The target is a HutD-family protein from Actinomycetes.

Target sequence: MDGTAVLRWDDLTVTPWKNGGGSTRGLASSPSGSTLADFDWRVSVAEVGADGPFSAFPRIDRVIMLVDGGTMVLDVDGVAHTLGRFDSLAFDGEAATTCRLPSGPTRDLNLMTRRGRARGSLVAVDVAGQYETVVGEGDVAVLVALTPGLILAPGRGLGALDSVMRDRPGSLRISGTGTLAEIRISPQR

Starting nanobody, numbered sequentially along the chain: QVQLQESGGGLVQAGGSLRLSCAASGITISDFFMAWYRQTPGKQRERIAIIYEDGDTDYVDSVKGRFTISRDDAKNTMYLQMNSLIPEDTAVYYCNLNAVTEGLEGRFWGRGTQVTVSS

Backbone model:
């Protein structure tokens, strides 16, 4: 697997929040061994079980996508944004952000990138048969299965919230029928 | 327990100046970024200035050039110098401190201080 890794949802470490209102699974981060205070970029999934303020992150661009649950409302510096299934929102990590969960608990895919160190994008992609994306030198791609029905290779199906990561030049190919989130990360000097 | 206490608000004539202070207790501010927000009745709370742990700053356009955010980590205090005040600056001003954590914690607010700019 030429720089390709499969990240199974059930194998990810769950970190409960101190307040008991949810949990986080880290999917990938850089540099290896980095913390919440010093990462260049980080991909995670939060299980949000209660209304409340989100943590703020200095010098970080954030993108959040609602990947499970009905509806989430994010108030970002006083402006309300309603997210339905697979909607995303880009916002500054410094913003005073609170969430409301009018339809109960959610799972949220988070991309965080440090300004001046990395740039990134997070978009939903519908797969109808085949999807291919190409990873260039210095780039990282993370594909997150949002639905069942996606296949990395014969005998290697992806369940919902399983992920595939590639950090070397080459292709990632996904077949089947479903929806994935494509995360792209590149260095910024 | 973390507390942020604003002071320095009050009534001032248009064109005048005020200096707001935010004294922190229960947390050492040196490792965290802080911000000033303001809110007028019937409007959303607006972040107007931010200061990072390394002293870098940023401002919204409406206050840039007139307001200066600063910090004195030895006194555990953040400041907002407000010059050339106009009636549109009338608001409650809030101090905000942000600790990085997983989830729904790590943000702290002061109780606010009223600034009133008369014409």
């Amino acid at each position: 697997m030429d720089g390709t890794a499969v990240l199974r949802w059930d194998d990810l470490t769950v970190t409960p929040w101190k307040n008991g209102g949810g949990s986080t699974r880290g999917l990938a981060s850089s540099p290896s061994g980095s913390t919440l205070a010093d990462f260049d970029w980080r991909v995670s999934v939060a299980e949000v079980g209660a209304d409340g303020p989100f943590s703020a992150f200095p010098r970080i661009d954030r993108v959040i996508m609602l990947v499970d649950g009905g509806t989430m409302v994010l108030d970002v510096d006083g402006v309300a944004h309603t997210l339905g299934r697979f909607d995303s929102l880009a916002f500054d990590g410094e913003a005073a952000t609170t969430c409301r969960l009018p339809s109960g608990p959610t799972r949220d895919l988070n991309l965080m990138t440090r300004r001046g160190r990395a740039r990134g994008s997070l978009v939903a992609v519908d797969v109808a048969g085949q999807y291919e994306t190409v990873v260039g030198e210095g780039d990282v791609a993370v594909l997150v299965a949002l639905t069942p029905g996606l296949i990395l290779a014969p005998g290697r199906g992806l369940g919902a919230l399983d992920s595939v990561m590639r950090d070397r030049p080459g292709s990632l190919r996904i077949s089947g029928t479903g929806t994935l989130a494509e995360i792209r990360i590149s260095p910024q000097r | 327990q973390v507390q942020l206490q604003e002071s320095g608000g009050g009534l001032v004539q248009a064109g005048g100046s005020l200096r707001l202070s935010c004294a922190a207790s229960g947390i050492t501010i040196s490792d965290f970024f802080m911000a000033w927000y303001r809110q007028t009745p019937g409007k959303q709370r607006e972040r107007i200035a931010i200061i990072y742990e390394d002293g870098d700053t940023d401002y919204v356009d409406s206050v840039k050039g007139r307001f200066t955010i600063s910090r004195d980590d030895a006194k555990n205090t953040m400041y907002l110098q407000m010059n050339s005040l106009i009636p549109e600056d009338t608001a409650v001003y809030y101090c905000n401190l942000n600790a990085v954590t997983e989830g729904l914690e790590g943000r702290f607010w002061g109780r606010g201080t009223q600034v009133t700019v008369s014409s």

All structures and outcomes here come from computation, so the verdicts reflect predicted interface quality and not measured affinity.

The first mutant combines Y52F, V100F and E102K and is computed to be strongly unfavorable. It yields no reliable bound structure, and the starting design remains the baseline. There, the binder's Tyr52 hydrogen-bonds to target Glu94, its Val100 rests against target Leu36, Phe57 and Pro58, and its Glu102 pairs with target Arg42. Losing a hydroxyl, adding bulk and reversing a charge could each hurt, but their effects cannot be separated here.

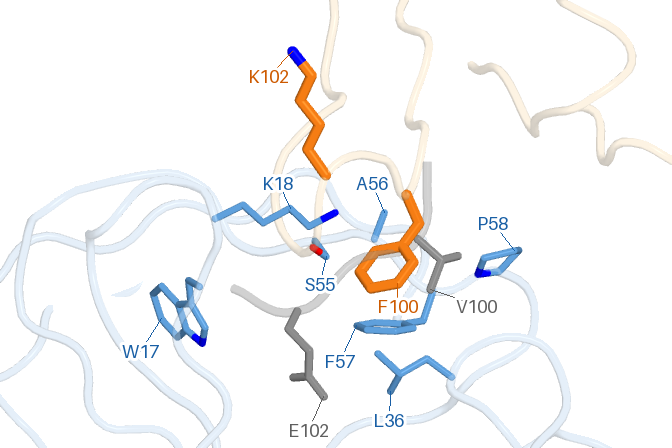
V100F and E102K with target Trp17, Leu36, Phe57 and Pro58, showing old side chains in gray, new ones in orange and target residues in blue. Only one of the repeated predictions is pictured each time, with dashes for its possible hydrogen bonds; the text follows the consensus of the predictions, so the two can differ.

T28N, in CDR1, is predicted to be tolerated, with no real gain. Neither threonine nor asparagine makes lasting contact with the target, and the baseline stays.

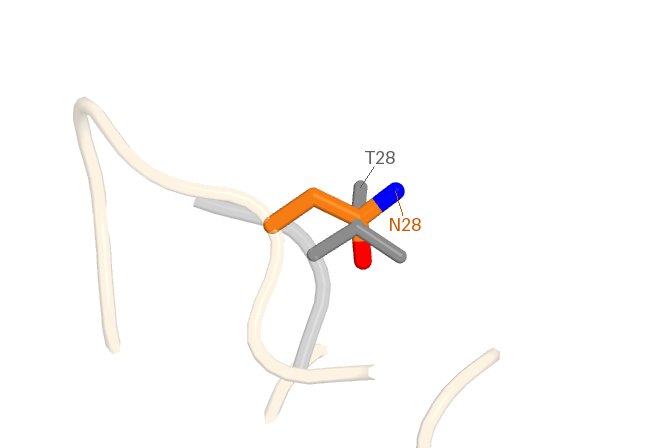
T28N, with no target residue near enough to draw.

F32Y, also in CDR1, comes out level by the score and is not kept. Neither ring engages the target steadily. A backbone hydrogen bond from binder Glu105 to target Ser55 disappears at no evident cost.

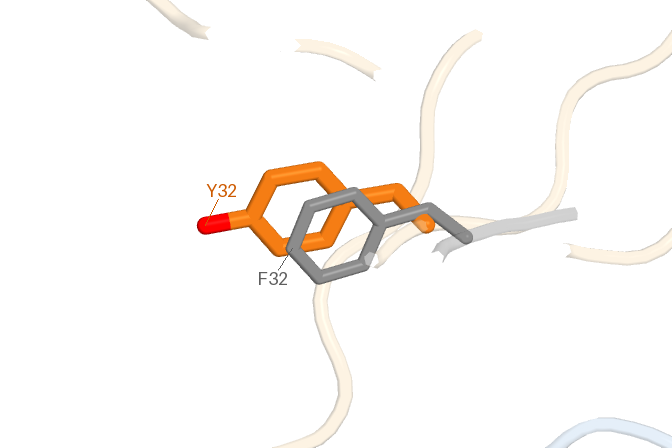
F32Y, with no target residue in drawing range.

D56N, in CDR2, is computed to be unfavorable and is dropped. The binder's aspartate forms a salt bridge with target Arg59, whereas asparagine only grazes it. Since the two side chains are nearly the same shape, the missing charge is the likely cause, although binder Gln44 also loses its hydrogen bond to the backbone of target Gly78.

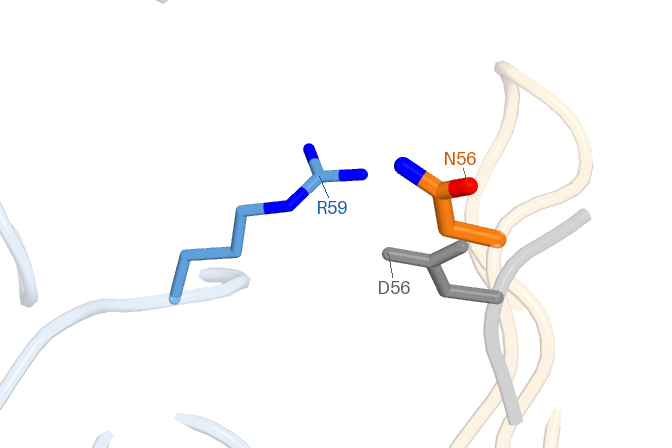
D56N beside target Arg59.

L104I, in CDR3, is predicted to be neutral and is not adopted. The binder's leucine lies against target Trp17, Gly52, Pro53 and Phe54, with its backbone hydrogen-bonded to target Asn19. Isoleucine gives up that bond and touches Asn19, Pro53 and Phe54, suggesting that leucine's exact fit matters little.

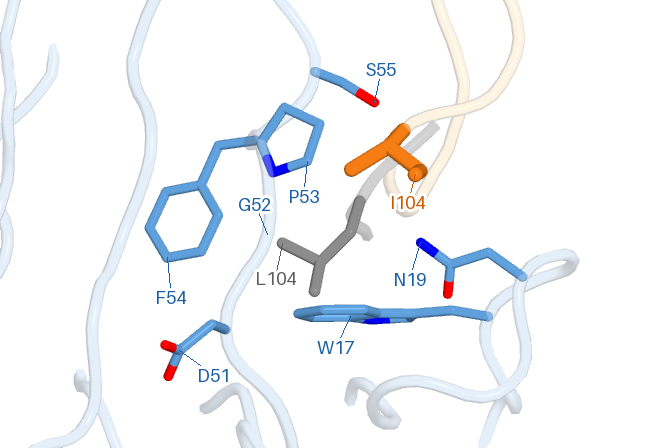
L104I among target Trp17, Asn19, Pro53 and Phe54.

Y52F on its own is inferior by the score, leaving the baseline unchanged. The CDR2 ring still sits against target Pro58, Arg59 and Glu94, but without a hydroxyl it cannot hydrogen-bond to Glu94. Binder Phe33 also loses touch with target Phe57. The hydroxyl therefore appears to contribute something that ring packing alone does not.

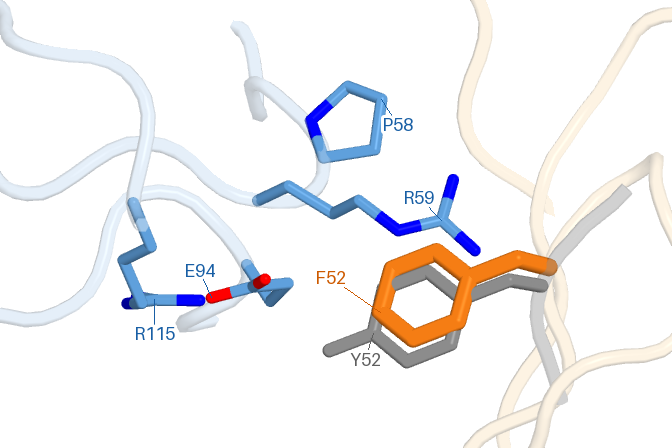
Y52F with target Pro58, Arg59 and Glu94.

L104N is computed to be favorable and becomes the baseline. In place of leucine's broad nonpolar contact, the binder's asparagine touches target Pro53 and hydrogen-bonds to its backbone and to target Asn19. This patch seems to reward polar bonding more than hydrophobic coverage. The gain comes despite a few lost contacts elsewhere, including binder Val100 against target Pro58.

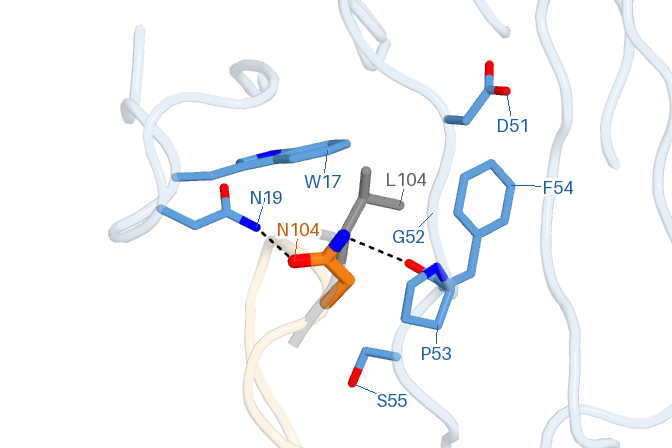
L104N near target Trp17, Asn19, Pro53 and Phe54.

Together, F33W, Y52K and E102H are predicted to be severely damaging and are discarded. No convincing complex emerges. In the baseline, binder Phe33 fits against target Ala56, Phe57, Pro58 and Glu94, where tryptophan may be too large. The other two substitutions remove the ring beside target Pro58 and the acid facing target Arg42. Any of the three could be responsible.

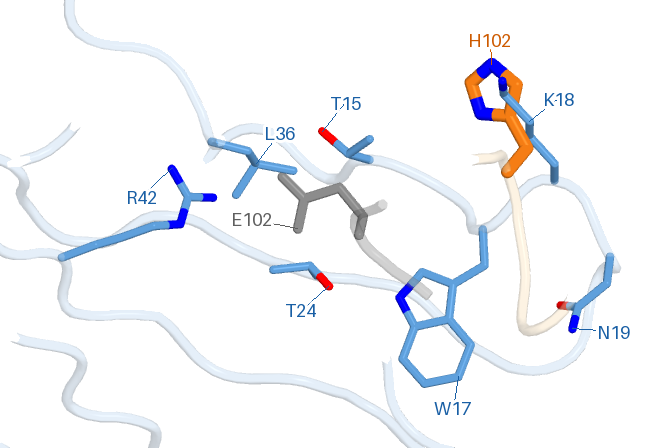
E102H laid onto the earlier design's pose, with target Thr15, Thr24, Leu36 and Arg42.

The mutant carrying D56E, V100P and R107S is superior by the score, and all three substitutions go into the baseline. Binder Glu56 preserves the salt bridge to target Arg59. Pro100 keeps valine's contact with target Phe57 but not with Leu36, and may stiffen CDR3. Ser107 gives up arginine's contacts with target Pro53, Ala96 and the Thr97 backbone. The contacts do not explain the gain, and no single substitution can be credited.

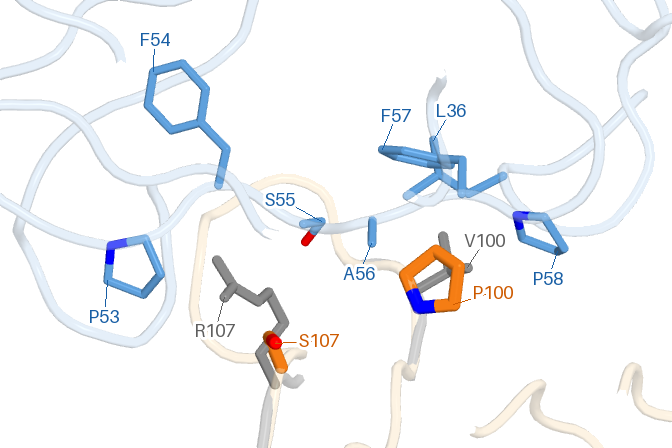
V100P and R107S with target Pro53, Ala56, Phe57 and Pro58.

Y52I is computed to be highly unfavorable and is rejected, with no dependable binding pose. The binder's tyrosine covers target Pro58 and Arg59 while reaching Glu94 with its hydroxyl. Isoleucine has neither the flat ring nor the hydroxyl. Phenylalanine cost less on an earlier baseline, which suggests that both features matter.

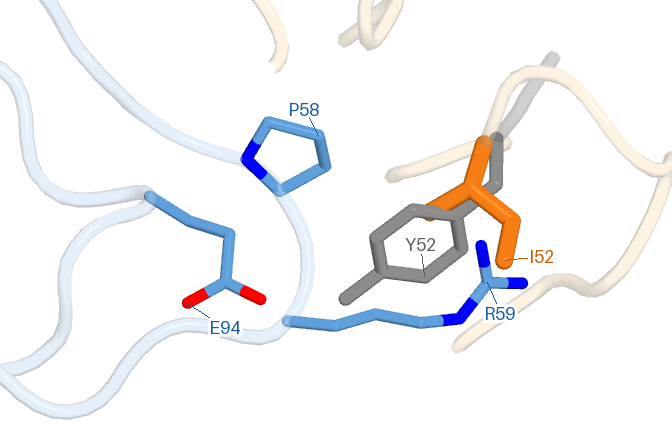
Y52I laid onto the earlier design's pose, beside target Pro58, Arg59 and Glu94.

G103N, in CDR3, is inferior by the score and is not kept. The binder's backbone still hydrogen-bonds to target Ser55, and the new side chain reaches target Trp17, but neighboring binder Asn104 loses its bond to target Asn19. A side chain here may disturb a turn that glycine makes easily.

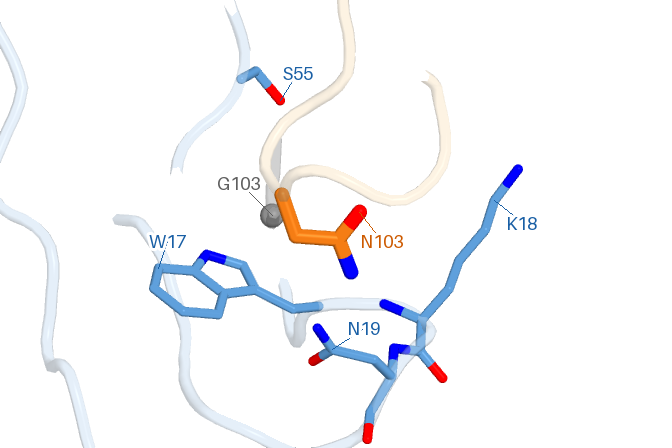
G103N with target Trp17, Lys18, Asn19 and Ser55.

F32Y, tried on the current baseline, is again predicted to make no real difference and is left out. This binder position still has no persistent partner on the target.

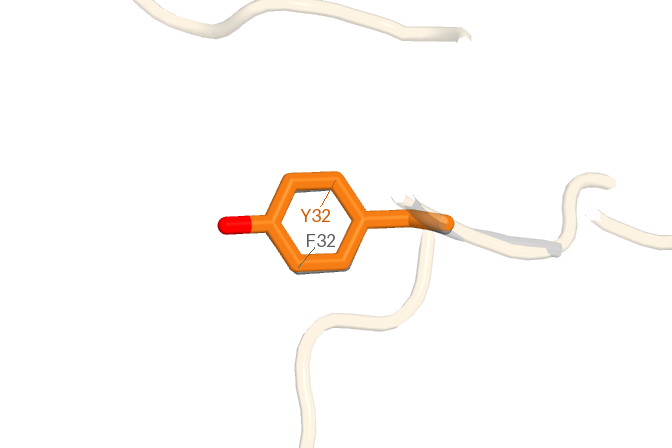
F32Y, with no target residue close enough to show.

N104G is predicted to be advantageous and gives a new baseline. The binder's asparagine had been touching target Trp17, Pro53 and Phe54 and hydrogen-bonding to Asn19 and the Pro53 backbone. Glycine makes just a backbone-to-backbone hydrogen bond with Pro53, while binder Pro100 gains contact with target Ala37. Taken with the leucine, isoleucine and asparagine results, this suggests that bonding to the Pro53 backbone matters more than side-chain packing, and glycine's flexibility may ease that approach.

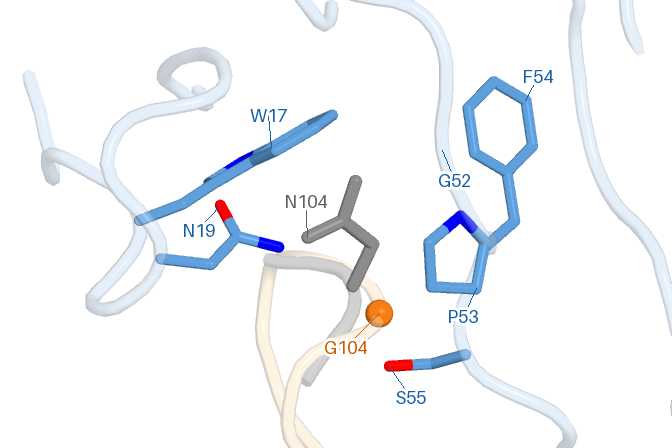
N104G near target Asn19, Pro53, Phe54 and Ser55.

I50H, in CDR2, is computed to be neutral, so the baseline holds. Histidine loses isoleucine's contact with target Glu94, and binder Phe33 slips away from target Ala56 and Phe57. A new backbone hydrogen bond from binder Ala99 to target Ser55 may offset these losses.

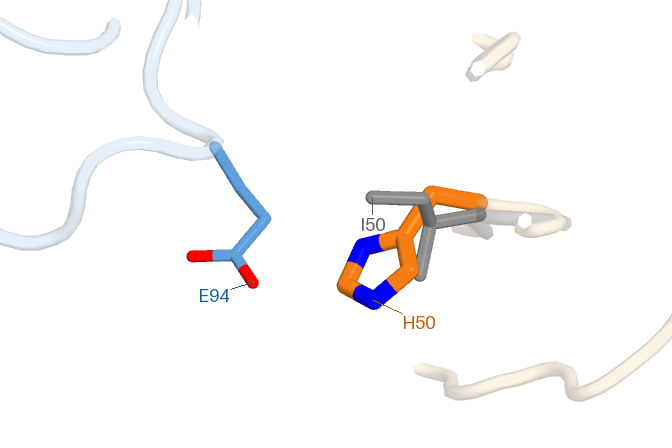
I50H beside target Glu94.

N98R, in CDR3, is far inferior by the score and is discarded. Arginine retains asparagine's contact with target Ala56 and even adds a hydrogen bond to the backbone of target Glu94. However, binder Gly104 loses its bond to target Pro53. The long, charged side chain plausibly displaces the loop at a cost the new bond cannot repay.

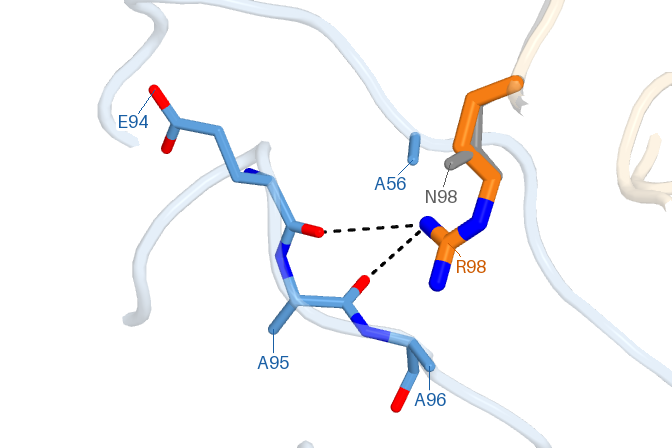
N98R with target Ala56, Glu94, Ala95 and Ala96.

Combining I50M, A99S and G103T is predicted to be very damaging, and none is carried forward. Binder Met50 contacts target Glu94 as isoleucine does, and Ser99, like alanine, only brushes target Ser55. Thr103 keeps backbone bonding to Ser55 and adds contact with target Trp17, while binder Phe33 loses target Phe57. The earlier G103N result makes Thr103 a suspect, but it is not isolated, and the contacts hardly account for so large a drop.

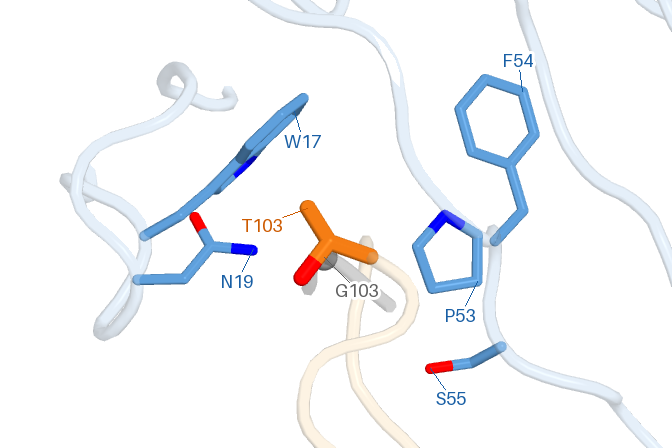
G103T with target Trp17, Asn19, Pro53 and Ser55.

The best design overall carries D56E, V100P, L104G (by way of asparagine) and R107S. It is far superior to the start by the score, and its interface is predicted with confidence.

Final sequence: QVQLQESGGGLVQAGGSLRLSCAASGITISDFFMAWYRQTPGKQRERIAIIYEDGETDYVDSVKGRFTISRDDAKNTMYLQMNSLIPEDTAVYYCNLNAPTEGGEGSFWGRGTQVTVSS

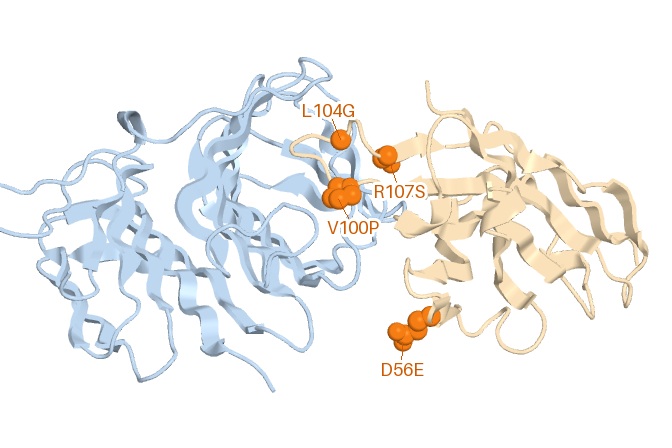
The final complex, with the target in pale blue, the binder in pale orange and side chains that differ from the start as orange spheres.

Against this target, the predictions favor a binder that grips the stretch from Pro53 to Arg59, along with Glu94. Binder position 52 does best as tyrosine, with its ring on target Pro58 and Arg59 and its hydroxyl on Glu94. Position 56 wants an acid, aspartate or glutamate, which joins binder Asp54 in pairing with target Arg59. In CDR3, glycines at 103 and 104 are favored, with backbone bonds to target Ser55 and Pro53, and the compact Asn98 suits the space beside target Ala56.

Other modelled contacts are worth preserving, though none was tested alone. Binder Phe33 and Pro100 cover the nonpolar patch around target Phe57, and binder Glu102 pairs with target Arg42. From the framework, Tyr37 and Arg47 hold target Asp77, Gln44 bonds to target Gly78, and Trp109 rests on target Ala96.

The substitutions tried alone at binder positions 28, 32 and 50 change little, and the arginine at 107 appears dispensable. The predictions argue against removing the hydroxyl or ring at 52, neutralizing 56, placing arginine at 98 or adding a side chain at 103, even when the new residue makes extra contacts.